The target is a cytoplasmic protein from Sphingomonas.

Target sequence: MDDAPRSWTVATLADALGTGEHTQELSVERIEQAEPVLKLTMHHFGDLAIFASVAGEQIVVSSLLWPVDEQADQHAFNRFLLKTQKLVPLSNFAIAEVGGREYYELVGELSVESSLRTVLIELRVLAQNAIEAASELRTEFAA

Starting minibinder: SITLDEALFEFVVALSKFSEEVQYEGRRMLMKTVWKFFRKHGDGDEAAMQQFLRDLMDVIEAIRANPNLTLEEVRALLEELEEKVEAQ

A model of the two together, with the target as the first chain:
Amino acid sequence: MDDAPRSWTVATLADALGTGEHTQELSVERIEQAEPVLKLTMHHFGDLAIFASVAGEQIVVSSLLWPVDEQADQHAFNRFLLKTQKLVPLSNFAIAEVGGREYYELVGELSVESSLRTVLIELRVLAQNAIEAASELRTEFAA
Amino acid sequence: SITLDEALFEFVVALSKFSEEVQYEGRRMLMKTVWKFFRKHGDGDEAAMQQFLRDLMDVIEAIRANPNLTLEEVRALLEELEEKVEAQ
């Protein structure tokens, strides 16, 4: 065991993100369900919600985009997302089930040993990608 | 005769020798351009795709030829590509 904490938990992330200079950029709400989760509200990105959790050695961040069933040709669109995934910085498209309905989401994964600076970069990049994806992809690929 | 995934790989490799800031910004800008391309042409316009790939390869070659490009110079190359996609 290390003498000092070197790994993020949901609690330590909440404390770090909720202090000082970061509070103008985002708000932190701790959600106590079966697994602890943070809801991060990104104020410079239209109050976009990003959910953060810790799963083993990873911080997982996610933002929900739009329902999969809005796409007329899901096969083609999903292939396009996968074929262009390497360009999407610090994020990947995925499909999540929420309330019995499938949604596209953007997901980011970091080591729990990442610096706070790296965590903040991830959050900003994911938020920007989500806004741009909704603007560029949602309407033009839907039936 | 290059495919989209081959061109995207070549782009990432071409940027790999630059700072993280240049790599991040370059990937983000190309991502937006690729998204705009598909918004405009979908996935079945082979002529549009081949023209886009030729224009993208020109950018890749410019990056490879100039290992000292600044962030603003990389942005300018990618903005020019975006303009060609918009005009297409």
């Amino acid at each position: 065991m290390d003498d000092a904490p070197r790994s993020w938990t949901v609690a330590t992330l909440a404390d770090a993100l909720g202090t000082g200079e970061h509070t103008q950029e985002l708000s932190v709400e701790r959600i106590e369900q079966a697994e602890p989760v943070l809801k991060l509200t990104m104020h410079h990105f239209g109050d976009l919600a990003i959910f953060a959790s810790v799963a083993g050695e990873q911080i997982v961040v996610s933002s929900l985009l739009w329902p999969v069933d809005e796409q007329a040709d899901q096969h083609a669109f999903n292939r396009f997302l996968l074929k262009t995934q390497k360009l999407v910085p610090l994020s990947n498209f995925a499909i999540a089930e929420v309330g019995g309905r499938e949604y596209y989401e953007l997901v980011g994964e970091l080591s729990v040993e990442s610096s706070l600076r790296t965590v903040l970069i991830e959050l900003r990049v994911l938020a920007q990608n989500a806004i741009e994806a909704a603007s560029e992809l949602r309407t033009e690929f839907a039936a | 005769s290059i495919t989209l995934d081959e061109a995207l790989f070549e782009f990432v490799v071409a940027l790999s020798k630059f700072s993280e800031e240049v790599q991040y910004e370059g990937r983000r800008m190309l991502m937006k351009t690729v998204w705009k391309f598909f918004r405009k042409h979908g996935d079945g316009d082979e002529a549009a795709m081949q023209q886009f790939l030729r224009d993208l390869m020109d950018v890749i070659e410019a990056i490879r030829a100039n290992p000292n490009l600044t962030l603003e110079e990389v942005r300018a190359l990618l903005e020019e590509l975006e303009e060609k996609v918009e005009a297409q």

The structures and binding outcomes here are all predicted, and nothing has been measured.

## Design 1: F9G and F38L

With F9G and F38L in the binder, predicted affinity is unchanged. Position 9, on helix 1, only grazes the target's Lys86 either way. On helix 2, Leu38 takes over the contact Phe38 makes with target Phe80, suggesting that a smaller hydrophobic group will do.

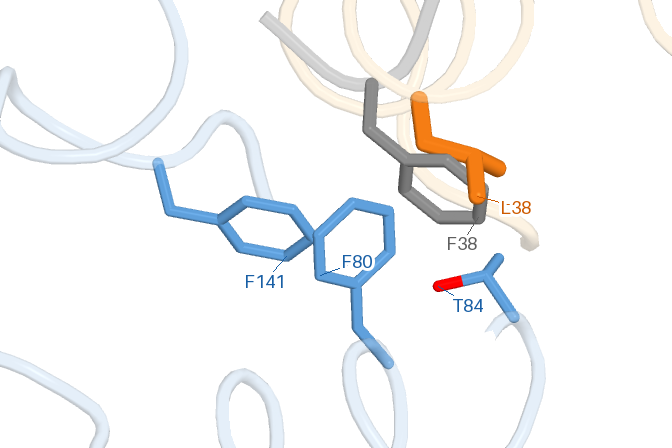
F38L, with the old side chain in gray, the new one in orange, and target Phe80, Thr84 and Phe141 in blue. In every panel, a dashed line is a polar contact in that particular model; the description keeps to bonds found in a majority of the models.

## Design 2: L8S and Y24F

The L8S and Y24F variant shows about the same modelled binding as the start. On helix 1, Leu8 lies against target Thr84, Lys86 and Leu87, while serine reaches only Leu87. On helix 2, Phe24 keeps the tyrosine's contacts with target Pro89 and Val125, so the hydroxyl looks dispensable.

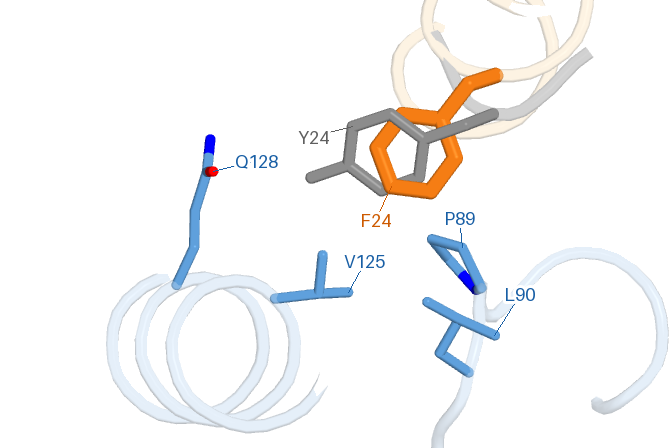
Y24F beside target Pro89, Leu90, Val125 and Gln128.

## Design 3: L4R

Relative to the start, L4R makes the predicted interaction neither stronger nor weaker. Leu4, on helix 1, hardly reaches target Thr84. Arginine puts a positive charge near the target's Lys83, with no apparent net cost.

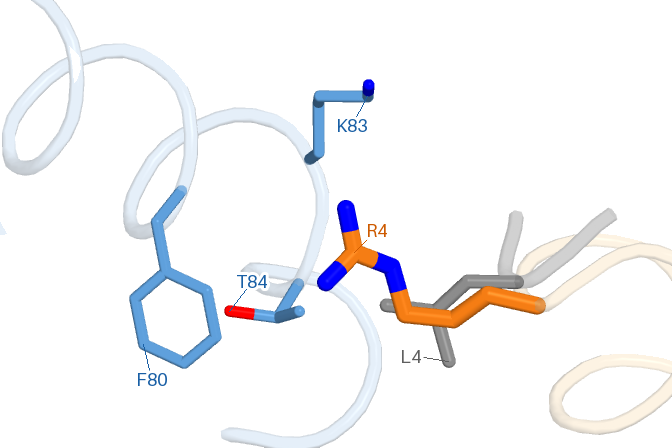
L4R with target Phe80, Lys83 and Thr84.

## Design 4: R27Q

R27Q is predicted to be a neutral change. On helix 2, Arg27 hydrogen-bonds to the backbone of target Lys86 and rests against Pro89. Glutamine does both and also bonds to the target's Leu87 backbone. The binder's Tyr24 meanwhile trades target Pro89 and Val125 for Leu90, perhaps offsetting any gain.

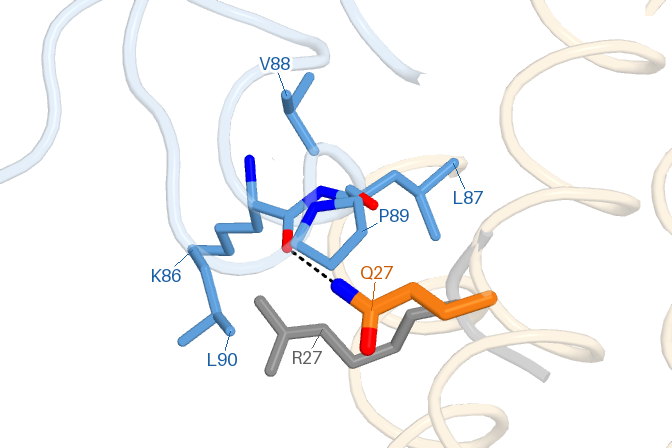
R27Q alongside the target stretch from Lys86 to Leu90.

## Design 5: D5S and V34I

Once D5S and V34I are in the sequence, affinity is expected to stay level. Ser5, like the aspartate, barely meets target Lys86 from helix 1. On helix 2, Val34 touches target Thr84 and Leu87, whereas isoleucine meets Phe80 instead.

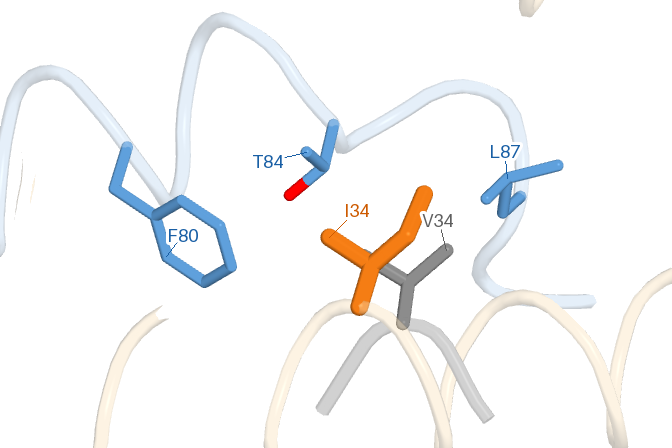
V34I with target Phe80, Thr84 and Leu87.

## Design 6: M31Q

The M31Q variant shows reduced binding in the prediction. Met31, on helix 2, sits against target Leu87 and Val88, and glutamine keeps those neighbors. The likely problem is chemistry: a polar amide gives up water to lie against hydrocarbon side chains that cannot hydrogen-bond to it.

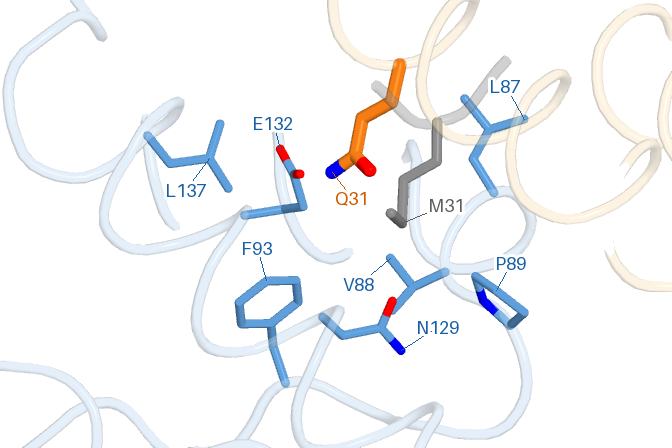
M31Q among target residues including Leu87, Val88, Phe93 and Leu137.

## Design 7: L30M

Compared with the start, L30M leaves the modelled interaction as strong as before. Both side chains reach target Leu87 from helix 2, and one hydrophobic residue seems to stand in for the other.

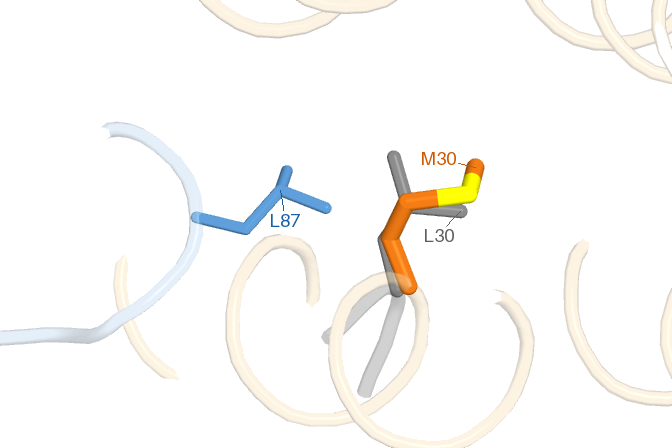
L30M next to target Leu87.

## Design 8: F11I

F11I is probably neutral, going by the prediction. This helix 1 position only brushes target Leu87 with either residue, leaving little contact to lose.

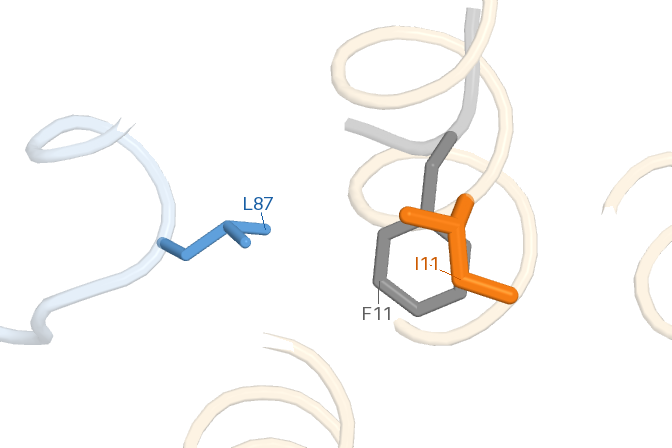
F11I near target Leu87.

## Design 9: R39H

With R39H in place, computed affinity is unchanged. Arg39, on helix 2, skims target Ser135, Glu136 and Glu140. Histidine settles against target Glu140 and Phe141 and hydrogen-bonds to the latter's backbone. The contacts do not explain why this closer fit brings no gain.

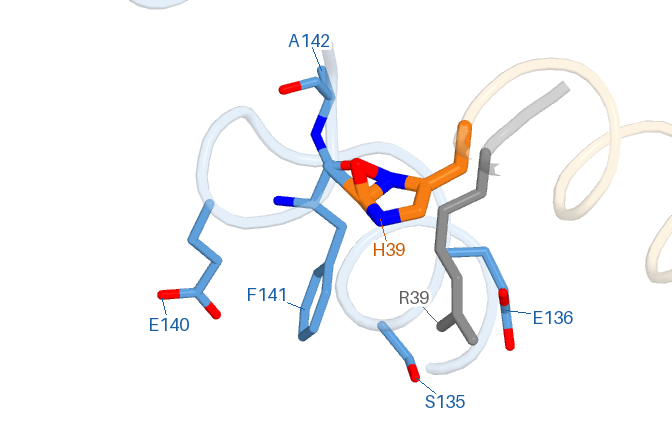
R39H with target Ser135, Glu136, Glu140 and Phe141.

## Design 10: R27K and R39E

The R27K and R39E variant shows unchanged predicted binding. Lys27 leans on target Leu87 and loses the arginine's bond to the Lys86 backbone, while Glu39 brings a like charge near target Glu140. The salt bridge from binder Lys32 to target Glu132 also goes, so these polar contacts may contribute little.

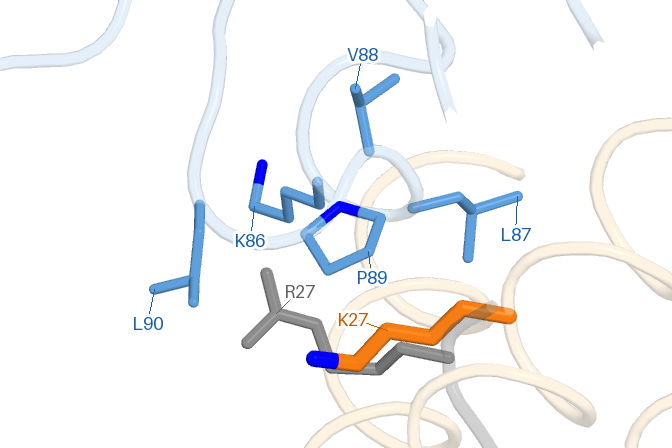
R27K beside target Lys86 through Leu90.

## Design 11: R27Y and F38M

Against the start, R27Y and F38M neither strengthen nor weaken the computed interaction. Tyr27 gives up the arginine's contacts and just grazes target Leu87, again suggesting that the backbone bond is optional. Met38 stays on target Phe80, as leucine does.

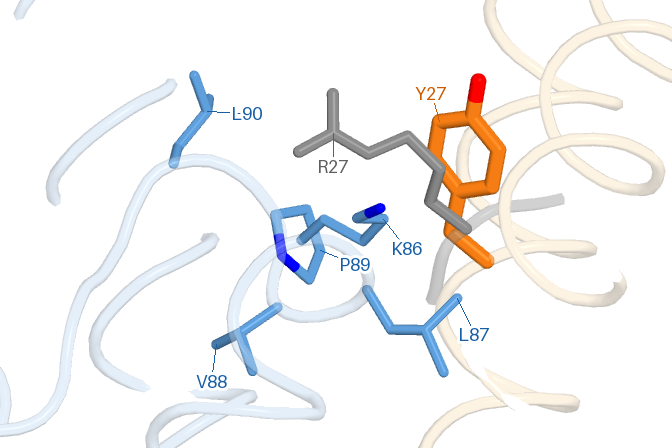
R27Y with target Lys86 through Leu90.

## Design 12: D5S and F9H

D5S with F9H is predicted to give a far better binder. Where Asp5 barely meets target Lys86, Ser5 now hydrogen-bonds to it through both backbone and side chain. His9, like the phenylalanine, only brushes that lysine.

The binder also shifts: its Met31 gains target Phe80, its Trp35 gains Phe77, and its Arg28 forms a salt bridge with Glu136, although its Lys32 loses the bridge to Glu132. This new seating may explain the gain. D5S is neutral alongside V34I and F9H is never tried alone, so neither takes sole credit. Both carry forward in the best design so far.

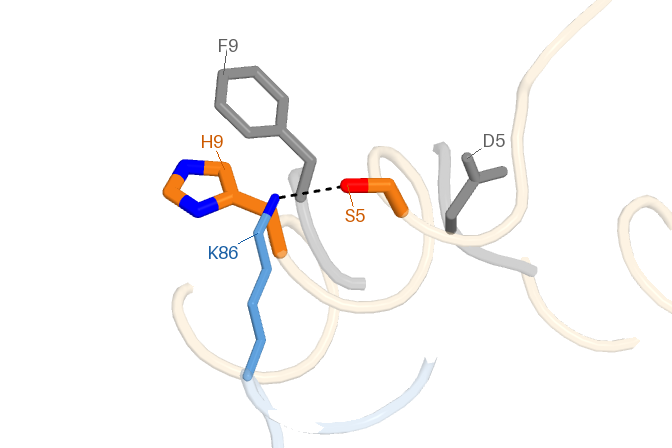
D5S and F9H around target Lys86.

## Design 13: V34T

Once V34T is added, predicted affinity is higher. In the shifted pose Val34 touches target Phe80 and Thr84, and the similarly shaped threonine keeps only Phe80, which does not itself explain an improvement. The benefit may be indirect, since binder Trp35 gains target Asp73 and binder Arg39 gains Thr139. V34T joins D5S and F9H in the best design so far.

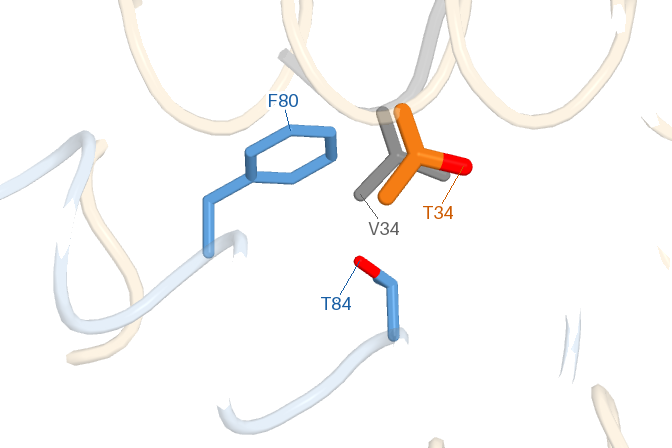
V34T with target Phe80 and Thr84.

## Design 14: M31L and W35A

The M31L and W35A variant shows modelled binding level with the best design so far. Leu31 holds target Phe80, Leu87 and Leu137 but loses Thr84 and Val88. On helix 2, Trp35 spreads across target Asp73, Ala76, Phe77, Phe80 and Leu137, hydrogen-bonding to Thr139 and the Leu137 backbone. Of these, alanine keeps only Phe80.

New contacts from binder Ala35, Lys36 and Arg39 around target Glu140 and Phe141 may compensate. Neither mutation is kept.

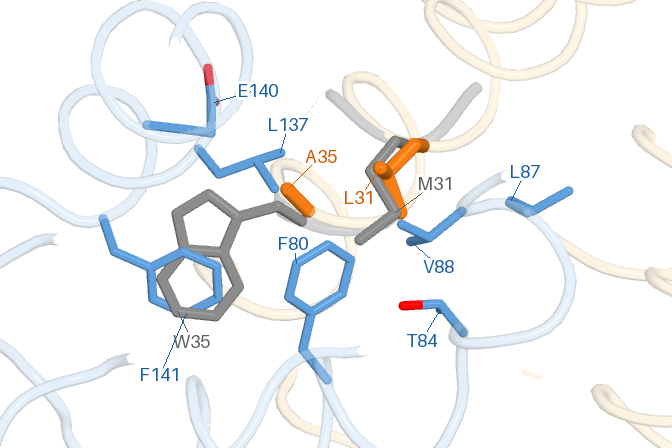
W35A and M31L with target residues including Phe80, Leu87, Leu137 and Phe141.

## Design 15: H9Y and D43N

Relative to the best design so far, H9Y and D43N make the predicted interaction far weaker. Asp43, in a binder loop, forms salt bridges with target Arg79 and Lys83, whereas neutral asparagine touches only Ala76. Tyr9 loses even the histidine's slight contact with target Lys86, the binder moves, and its Ser5 loses a hydrogen bond to that lysine. The missing charge is a plausible cause, though H9Y may share the blame.

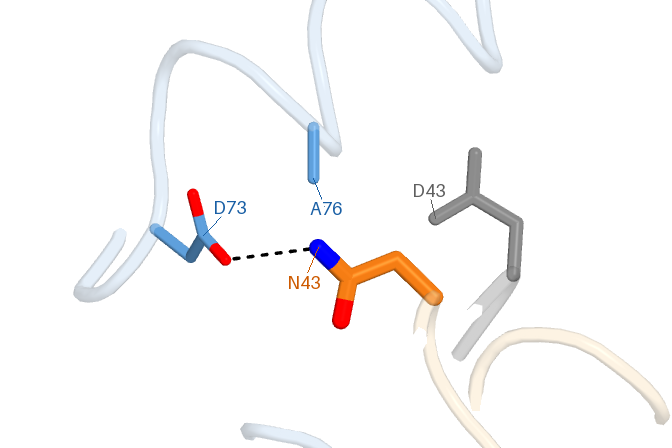
D43N near target Asp73 and Ala76, with the old binder laid onto the new pose.

## Design 16: G44D

G44D comes out as a neutral change in the prediction and is not kept. Neither glycine nor aspartate at this loop position makes lasting contact with the target, so the extra charge appears to have no partner.

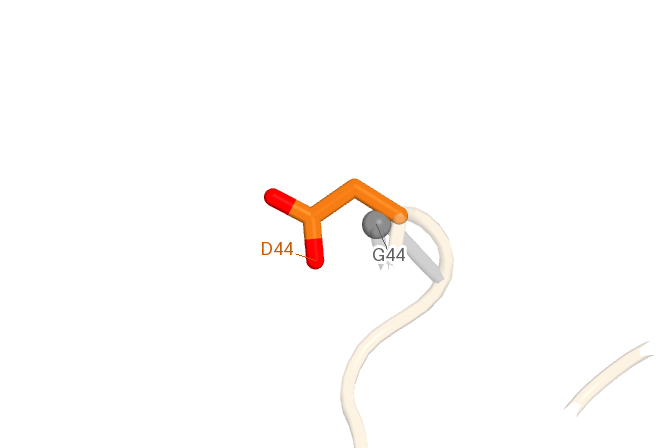
G44D, with no target residue close enough to draw.

## Design 17: V12W and Y24V

With V12W and Y24V, expected affinity is far lower than for the best design so far. Both sites are peripheral. Val12, on helix 1, grazes target Lys86 and Leu87, and tryptophan grazes only Lys86. Val24 loses the tyrosine's light touch on target Pro89 and Val125.

The damage may come from the accompanying shift, which takes binder Met31 off target Phe80 and breaks the bridge from binder Arg28 to target Glu136. Either mutation could be responsible.

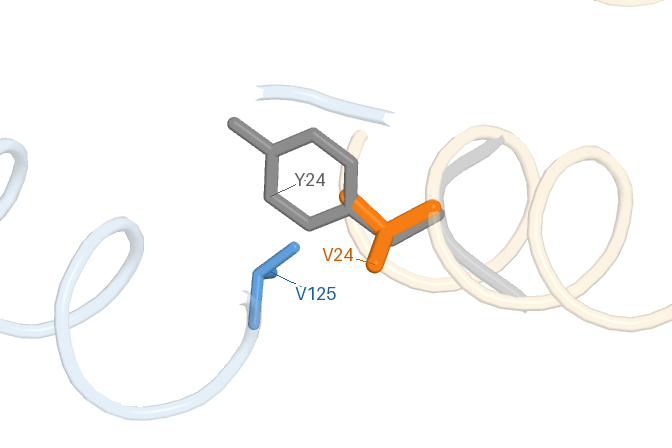
Y24V near target Val125, with the old binder superimposed on the new pose.

## Design 18: L4E and M31Y

The L4E and M31Y variant shows weaker predicted binding than the best design so far. Glu4 turns the leucine's contact with target Lys83 into a salt bridge, and Tyr31 keeps all the methionine's neighbors. Elsewhere, however, binder Ser5 loses a hydrogen bond to target Lys86, binder Phe11 leaves Leu87, and binder Arg28 loses its bridge to Glu136. The bulkier ring may disturb the fit, but its effect is not isolated.

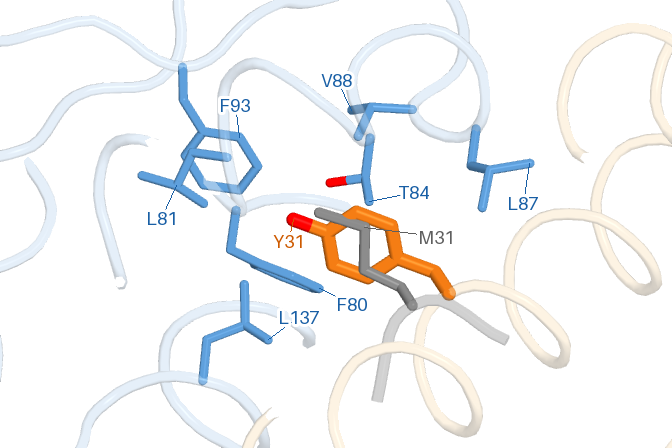
M31Y among target Phe80, Thr84, Leu87, Val88 and Leu137.

## What the target wants

The best overall is design 13, carrying D5S, F9H and V34T. It is predicted to bind far better than the start, with a confidently modelled interface.

Final sequence: SITLSEALHEFVVALSKFSEEVQYEGRRMLMKTTWKFFRKHGDGDEAAMQQFLRDLMDVIEAIRANPNLTLEEVRALLEELEEKVEAQ

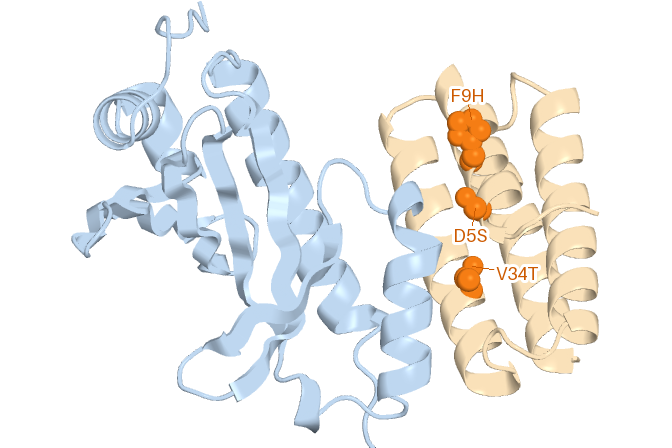
The final complex, with the target pale blue, the binder pale orange and the side chains that differ from the start as orange spheres.

The predictions favor a largely hydrophobic face over target Phe80, Leu87, Val88 and Leu137. Binder Met31 is central, supported by Leu8, Phe11, Leu30, Trp35 and Phe38. Position 31 seems to need a nonpolar, adaptable side chain, while 30 and 38 tolerate other hydrophobic residues in the starting pose. Threonine is preferred to valine at 34 in the final pose. Trp35, despite its broad footprint, can give way to alanine, at least alongside M31L.

Around that face, the predictions favor Ser5, paired with His9, to hydrogen-bond to target Lys86, and an acidic residue at 43 facing target Arg79 and Lys83. The best model also sets the binder's basic Arg28 and Lys32 against target Glu136. The predictions argue against glutamine at 31, and against the pairs L4E with M31Y, H9Y with D43N, and V12W with Y24V, each of which disturbs contacts beyond the mutated sites.